The target was a DUF6538 domain-containing protein from Pseudomonadota, with the sequence: MAQPIKRGGIYWFRKRVPDDLQTVLSKREEKFSLKTRDPAEARILFARAAAEIEERWSNLRRGQMSLTHKQA

The starting antibody Fv, numbered sequentially along each chain, was: VH: QVQLVQSGAEVKKPGASVKVSCRASGYTFTDHYISWVRQAPGQGLEWMGWIYPGDGDTDYSQKLQGRVTMTTDTSTNTVYMELRTLQSDDTAVYYCARLDEVDRSGSDYSRMVVWGQGTTVTVSS VL: DVVMTQSPLSLPVTLGQPASISCRSSQSNPLYDLFANDNWFQQGPGQSPRRLIYKASNRDSGVPDRFSGSGSGTDFTLKISRVEAEDVGVYYCMQDVLTPYTFGGGTKVEIK

Co-folded model of the target and the binder:
């Protein structure tokens, strides 16, 4: 299970971008600060951020299929 | 006291590369991100990316991805920013900065923002 | 990328009078909104920037109490209660939620 990563006393979200989306997003990883030193708050924020990221990836896959069907 | 001291001004031709150094002192170098921010003449501030000296982790703005590389030397507490394939619109003052993350849950005044003095890079043919 | 839009771009102010600068983020992306935050930087002529305000309303160390920040969500304001000569310079808002971190276009404050 992905978990918050502590760096310099602050928790971070880090999650690998699926292979099929790495070119579209021009990155291999979603990474940003959760802006908290509290591990309980970090877990809650991580879960909320993960849900938003998964929804974004789902939307991109729908757009990616449309783009592949329609050239350019 | 926390300081970031940058290397001197550079003049380059289009297509060349530049490597700017930023030496940190007064804190534990490996515990804080160093960002690079540039400012073209008469223009605003543009964040270029950052590096975490503790493990060498980097993020670059998508605009500069493929042209910029940031590295560190922990034996000299120095960060380097290299920008390749320079164009005239890369003419700017380049700043390194320690822009500590802010804790939502508390007021920790040990968090700091410190800027280097800036390095002017001029790209002209 | 999150666009930070400042207004006004130029702000001539009489010494001792208040000044107000606004900043609006372009993004209401749910991920951005979860962590939405604002910072204010001041850059004097020929100087490196310095932070005045973090987390929308917190003054950084050594910043005079005539500077105050407010706002939430997408709309933020920096106020100077009584402008002094040393306040001349360019002010930038900045979001530090999503990379690339982005600055507003700047507001030049000058004494008229």

All structures and outcomes below are a model's predictions, not laboratory measurements.

The first variant changed VH Tyr33 to Phe, VH Tyr52 to Val and VL Leu34 to Ala, and was predicted to impair binding. Without their hydroxyls, the VH positions lost hydrogen bonds to target Arg7 and the Gly8 backbone, while the small alanine gave up most of the leucine's packing on the target helix at Leu45, Arg48 and Ala49. The pose also shifted, and the starting design remained the template.

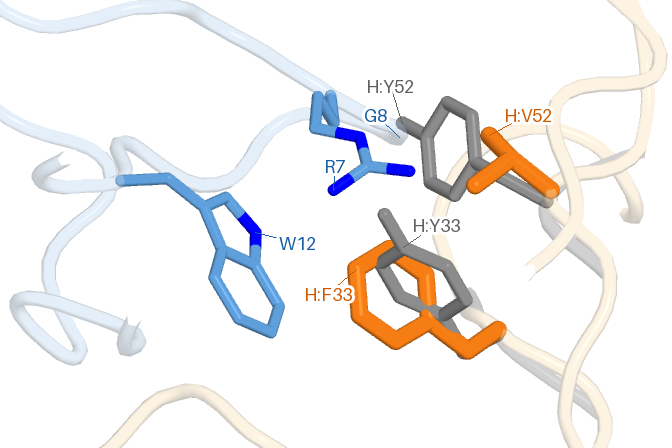
VH Tyr33 to Phe and Tyr52 to Val near target Arg7, Gly8 and Trp12, with the old binder laid onto the new pose (old side chains gray, new orange, target blue). Only one of the repeated predictions is pictured each time, with dashes for its possible hydrogen bonds; the text follows the consensus of the predictions, so the two can differ.

Changing VH Tyr52 to Glu, VL Leu31 to Tyr and VL Phe35 to Val made the modelled interaction much weaker. In CDR-L1, Leu31 and Phe35 had covered a hydrophobic target patch formed by Phe32, Leu34, Leu45, Ala49 and Ile53. A poorer fit there was plausible, but the variant could not be placed reliably on the target, leaving the cause unresolved.

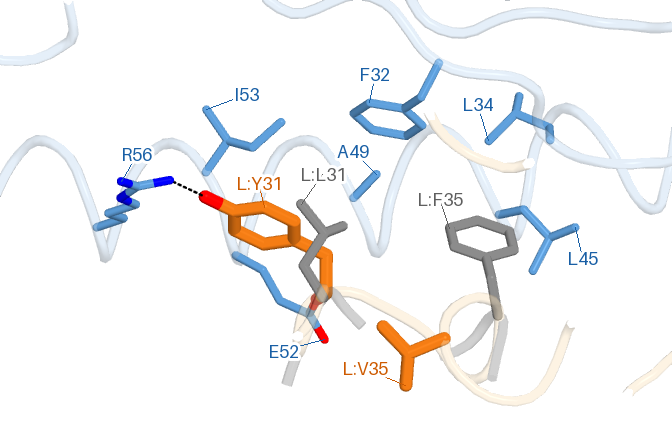
VL Leu31 to Tyr and Phe35 to Val, with target Phe32, Leu34, Leu45, Ala49 and Ile53.

VH Asp103 to His, in CDR-H3, was predicted to be damaging. The aspartate had formed a salt bridge and a hydrogen bond with target Arg37, whereas the histidine lay against target Lys35. Farther away, VH Tyr33 and Tyr52 stopped packing on target Arg7, so the cost may have come from a wider rearrangement.

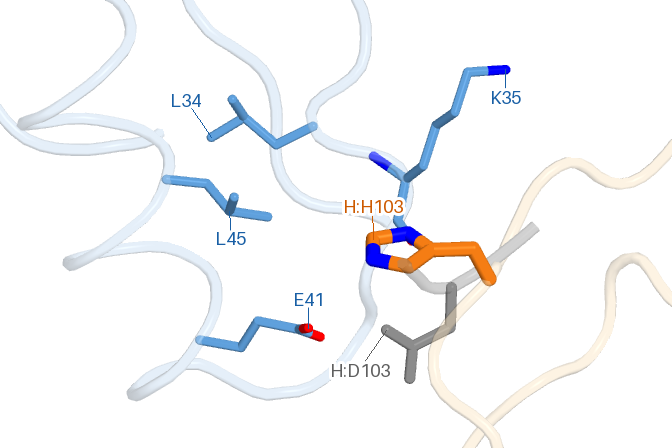
VH Asp103 to His near target Leu34 and Lys35, with the old binder laid onto the new pose.

With VL Pro100 to Ile, in CDR-L3, predicted affinity rose. Neither residue made steady contact with the target, suggesting an indirect effect, perhaps through the backbone freedom gained by removing proline. VH Asp31 now packed on target Gly8, and VH Thr58 made a backbone hydrogen bond to target Lys31. VH Asp59 traded its salt bridge with that lysine for packing, and VH Tyr33 lost contact with target Arg7. This variant became the template.

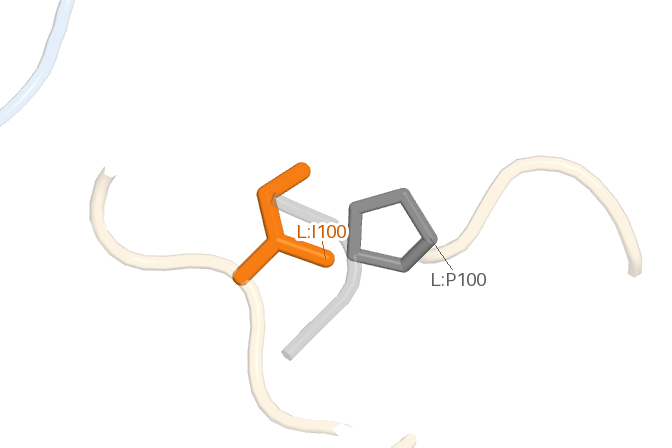
VL Pro100 to Ile, with no target residue close enough to be drawn.

The combination of VH Asp59 to Met, VL Leu34 to Phe and VL Leu98 to Ile was predicted to be highly damaging. Each position kept its target partners: Lys31 for the methionine, Leu45 and Arg48 for the phenylalanine, and Phe32 for the isoleucine. VL Pro30 lost its packing on target Glu52, but the contacts did little to explain so large a drop.

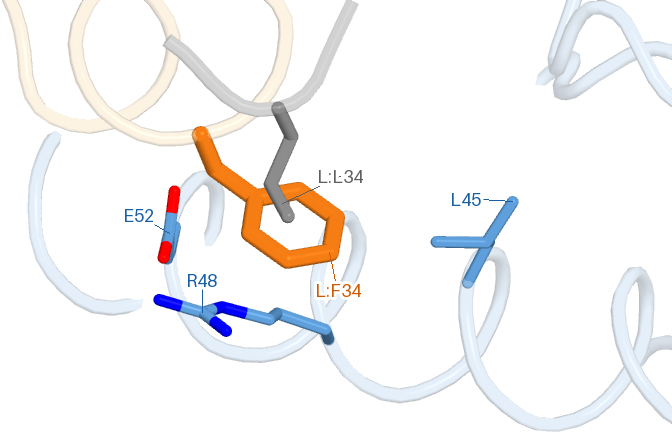
VL Leu34 to Phe, with target Leu45, Arg48 and Glu52.

Substituting VL Pro30 to Arg, VL Asn37 to Glu and VL Asp96 to Glu left predicted affinity about the same. The arginine added salt bridges to target Glu52 and Glu55, Glu37 gained one to target Lys35, and Glu96 preserved the aspartate's pairing with that lysine. VH Arg104 meanwhile lost its bridge to target Glu41. The added charge pairs brought no net benefit, possibly because water competes for such groups, and the template was unchanged.

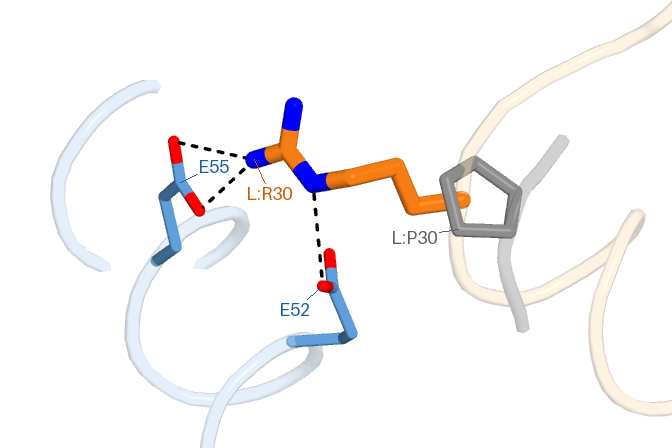
VL Pro30 to Arg, with target Glu52 and Glu55.

When VH Ser105 to Gly was combined with VL Leu31 to Ser and VL Phe35 to Val, predicted affinity fell sharply. VH Ser105 had only grazed the target. VL Ser31 hydrogen-bonded to target Glu52 but no longer covered Ala49 and Ile53, and VL Val35 lost the ring's packing on target Phe32, Leu34, Leu45 and Ala49. Uncovering this hydrophobic patch was the likeliest cause, although none of these substitutions was tested alone.

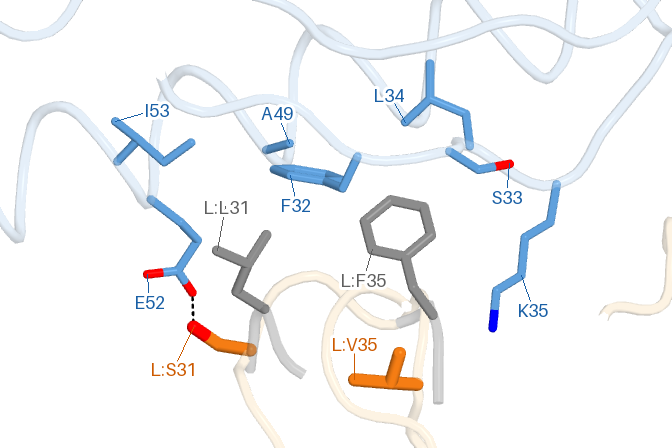
VL Phe35 to Val and Leu31 to Ser, with target Phe32, Leu34, Lys35, Ala49, Glu52 and Ile53.

VL Pro30 to Arg on its own was predicted to be tolerated, without a gain. The arginine packed on target Glu52 as the proline had, and the salt bridges seen in the earlier combination did not form. Proline was retained.

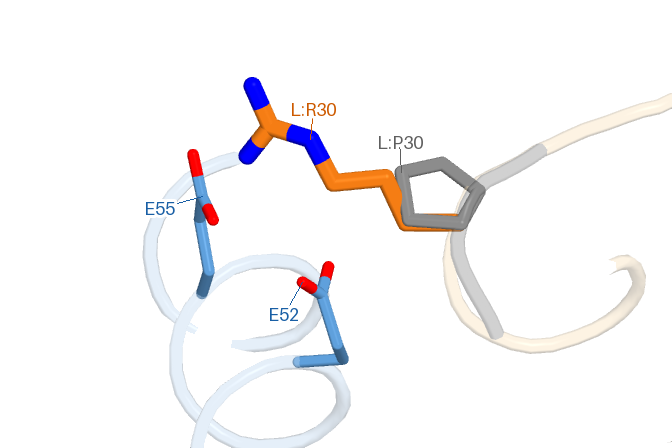
VL Pro30 to Arg alone, with target Glu52 and Glu55.

VH Asp103 to Ser left the modelled interaction essentially unchanged. The serine gave up the salt bridge and packing with target Arg37 and only brushed Lys35. That bridge therefore appeared dispensable in this template, suggesting that the earlier histidine result involved more than lost charge. The substitution was not adopted.

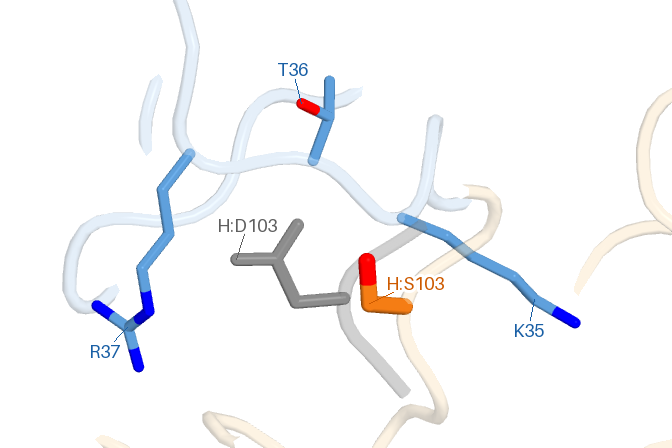
VH Asp103 to Ser, with target Lys35, Thr36 and Arg37.

Together, VH Asp55 to Glu, VH Arg104 to Met and VL Leu98 to Lys were predicted to impair binding severely. In the template, Asp55 paired with target Arg7, Arg104 contacted target Lys35, Glu41 and Leu45, and Leu98 rested on target Phe32. A lysine might have suited that nonpolar contact poorly, but the model found no dependable binding arrangement from which to judge.

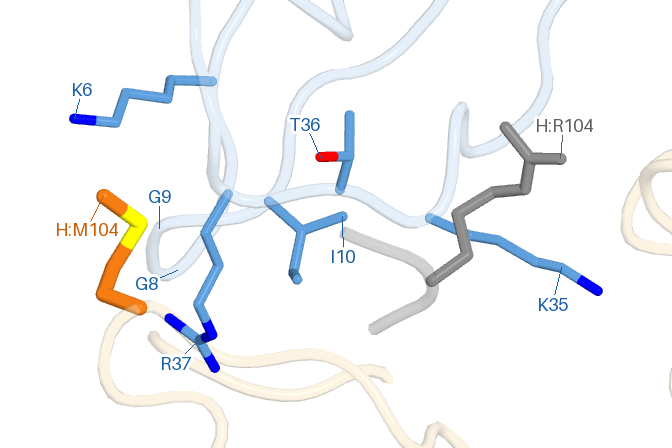
VH Arg104 to Met near target Lys35, Thr36 and Arg37, with the variant laid onto the earlier design's pose.

The single substitution VH Trp50 to Ile, in CDR-H2, caused a large fall in predicted affinity. The tryptophan had packed against target Trp12, whereas the smaller isoleucine made no lasting contact. VH Asp31, Asp57 and Thr58 also lost interactions with target Gly8, Arg14 and Lys31, respectively. The broad aromatic ring thus seemed to anchor its surroundings.

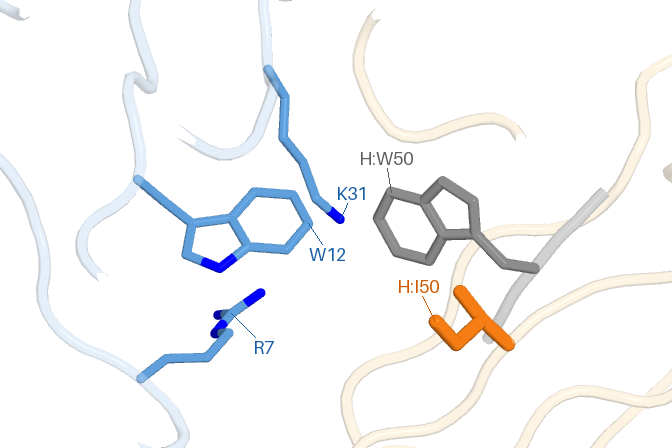
VH Trp50 to Ile, with target Arg7, Trp12 and Lys31.

VH Tyr52 to Lys was predicted to be strongly damaging. The lysine packed on target Arg7 and Trp12 and hydrogen-bonded to the Arg7 backbone, but the tyrosine's bond to the Gly8 backbone disappeared. Replacing an aromatic ring with a positive charge beside an arginine may have outweighed the new contacts.

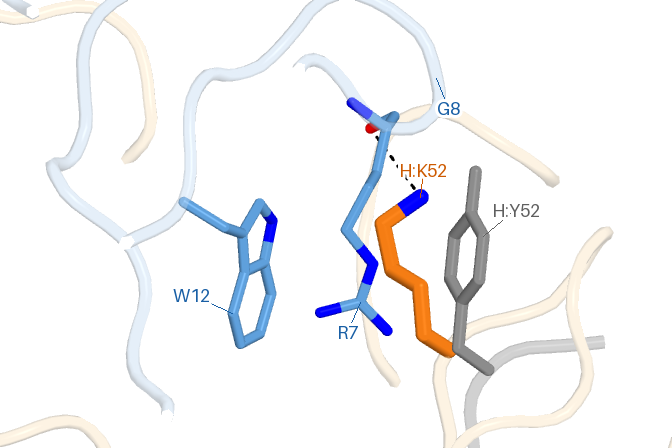
VH Tyr52 to Lys, with target Arg7, Gly8 and Trp12.

After VL Leu98 to Val, the modelled interaction became far weaker. The valine still packed on target Phe32, but neighbouring VL Thr99 lost its hydrogen bond to the target Ser33 backbone. Branching close to the backbone may have disturbed CDR-L3, which would also fit the earlier variant containing isoleucine here.

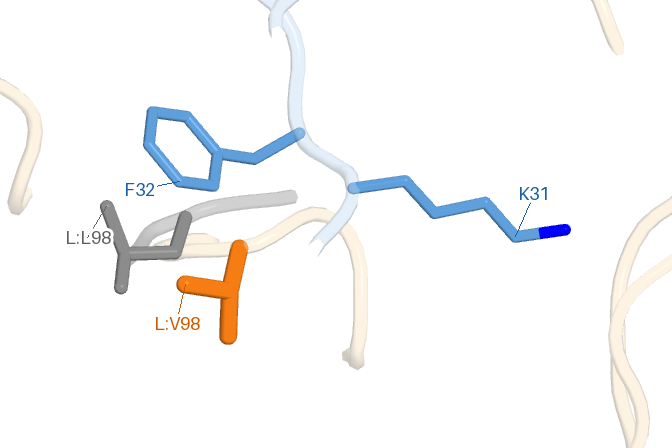
VL Leu98 to Val, with target Lys31 and Phe32.

VL Pro30 to Lys had no appreciable effect on predicted affinity. Like proline and the lone arginine substitution, lysine simply packed on target Glu52. The position appeared permissive, and the template was kept.

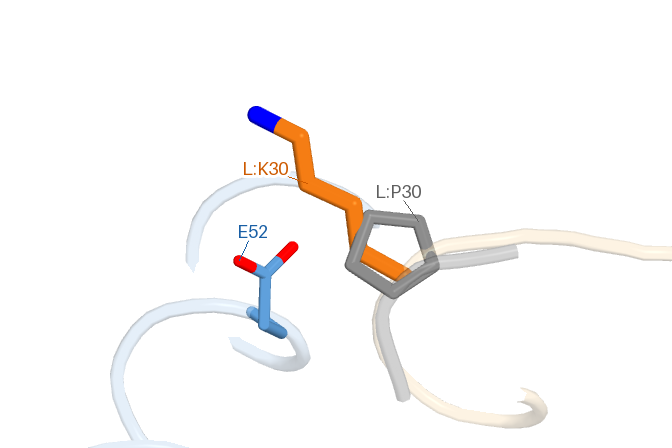
VL Pro30 to Lys, with target Glu52.

A variant with VH Tyr33 to Trp, VH Asp55 to Glu and VH Arg111 to Asn was predicted to impair binding. Trp33 maintained the packing on target Trp12, and position 111 had no steady partner before or after. The clearest change was that Glu55, despite keeping the negative charge, lost the salt bridge to target Arg7. Side-chain length may have mattered, although this substitution was not isolated.

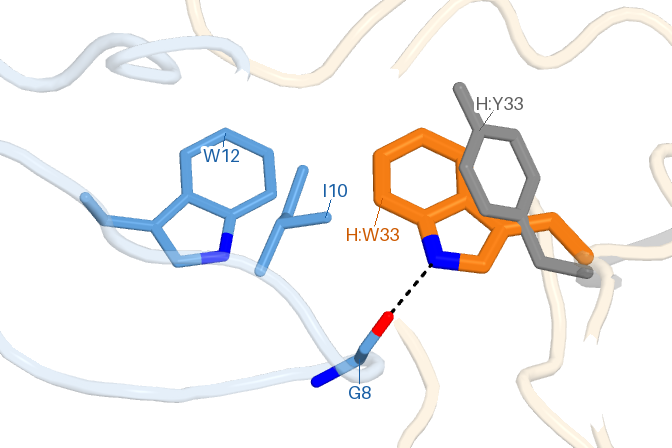
VH Tyr33 to Trp near target Gly8, Ile10 and Trp12, with the old binder laid onto the new pose.

With VH Tyr52 to Trp, VH Asp57 to Thr and VH Arg104 to Gly, predicted affinity fell. Trp52 packed on target Arg7 and Trp12 but lacked the bond to the Gly8 backbone. Neutral Thr57 hydrogen-bonded to Arg7 in place of the aspartate's salt bridges to target Arg7, Arg14 and Lys31, while Gly104 lost the arginine's contacts. Any of these losses could have contributed.

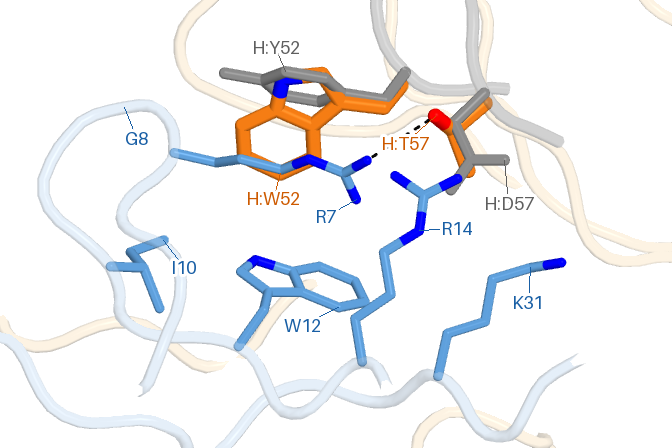
VH Asp57 to Thr and Tyr52 to Trp, with target Arg7, Gly8, Trp12, Arg14 and Lys31.

The charge reversal VH Arg104 to Glu was predicted to be tolerated, with little net change. Contacts with target Lys35, Glu41 and Leu45 gave way to a marginal one with Arg37, and VH Val102 gained packing on target Ile10. The arginine thus seemed replaceable despite its extensive contacts, although it stayed in the template.

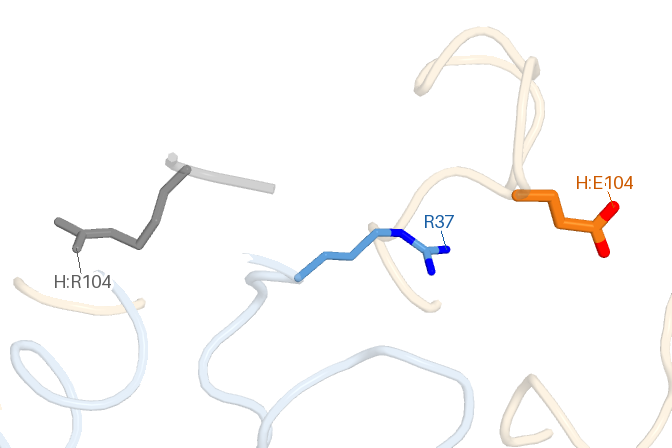
VH Arg104 to Glu near target Arg37, with the old binder laid onto the new pose.

Combining VH Asp103 to Ser, VH Arg111 to Tyr and VL Asp96 to Glu was predicted to be advantageous. Ser103 again gave up the bridge to target Arg37, but Tyr111 hydrogen-bonded to that residue, which Arg111 had not steadily contacted. Glu96 kept the salt bridge to target Lys35, and VH Tyr109 gained packing there, while VL Phe35 lost contact with target Ala49. Because Ser103 alone and a combination containing Glu96 had been neutral, Tyr111 was a plausible contributor, but it was never tested separately. This variant became the template.

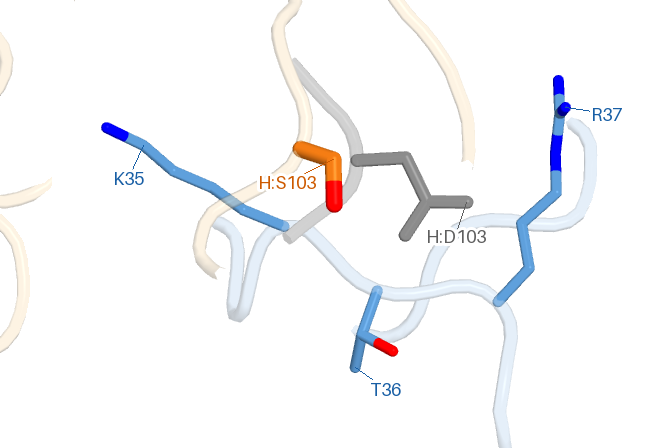
VH Asp103 to Ser, with target Lys35, Thr36 and Arg37.

The best design overall therefore carried VH Ser103, VH Tyr111, VL Glu96 and VL Ile100. Its predicted binding was much better than that of the start, with moderate confidence in the modelled interface. Its sequence was: VH: QVQLVQSGAEVKKPGASVKVSCRASGYTFTDHYISWVRQAPGQGLEWMGWIYPGDGDTDYSQKLQGRVTMTTDTSTNTVYMELRTLQSDDTAVYYCARLDEVSRSGSDYSYMVVWGQGTTVTVSS VL: DVVMTQSPLSLPVTLGQPASISCRSSQSNPLYDLFANDNWFQQGPGQSPRRLIYKASNRDSGVPDRFSGSGSGTDFTLKISRVEAEDVGVYYCMQEVLTIYTFGGGTKVEIK

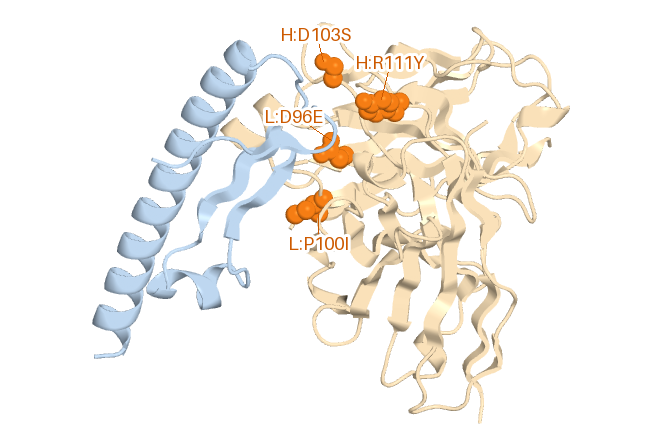
The whole final complex, with the target pale blue, the binder pale orange and side chains differing from the start as orange spheres.

Overall, the predictions favored aromatic residues against target Arg7, Gly8 and Trp12, particularly VH Trp50 and Tyr52, and leucine at VL 98 against target Phe32. These had the most direct support, from single substitutions. Combined variants also favored keeping large hydrophobic side chains at VL Leu31, Leu34 and Phe35 over the target's nonpolar patch, and aspartates at VH 55 and 57 facing its basic strands. Around target Lys35 and Arg37, the preferred combination was an acid at VL 96, serine at VH 103 and tyrosine at VH 111, while isoleucine at VL 100 appeared to help indirectly.

The changes to avoid were those that shrank the hydrophobic anchors, put lysine beside target Arg7 or placed histidine at VH 103. Charge changes at VL 30 and VH 104 offered no predicted gain, so preserving close packing appeared to matter more than adding salt bridges.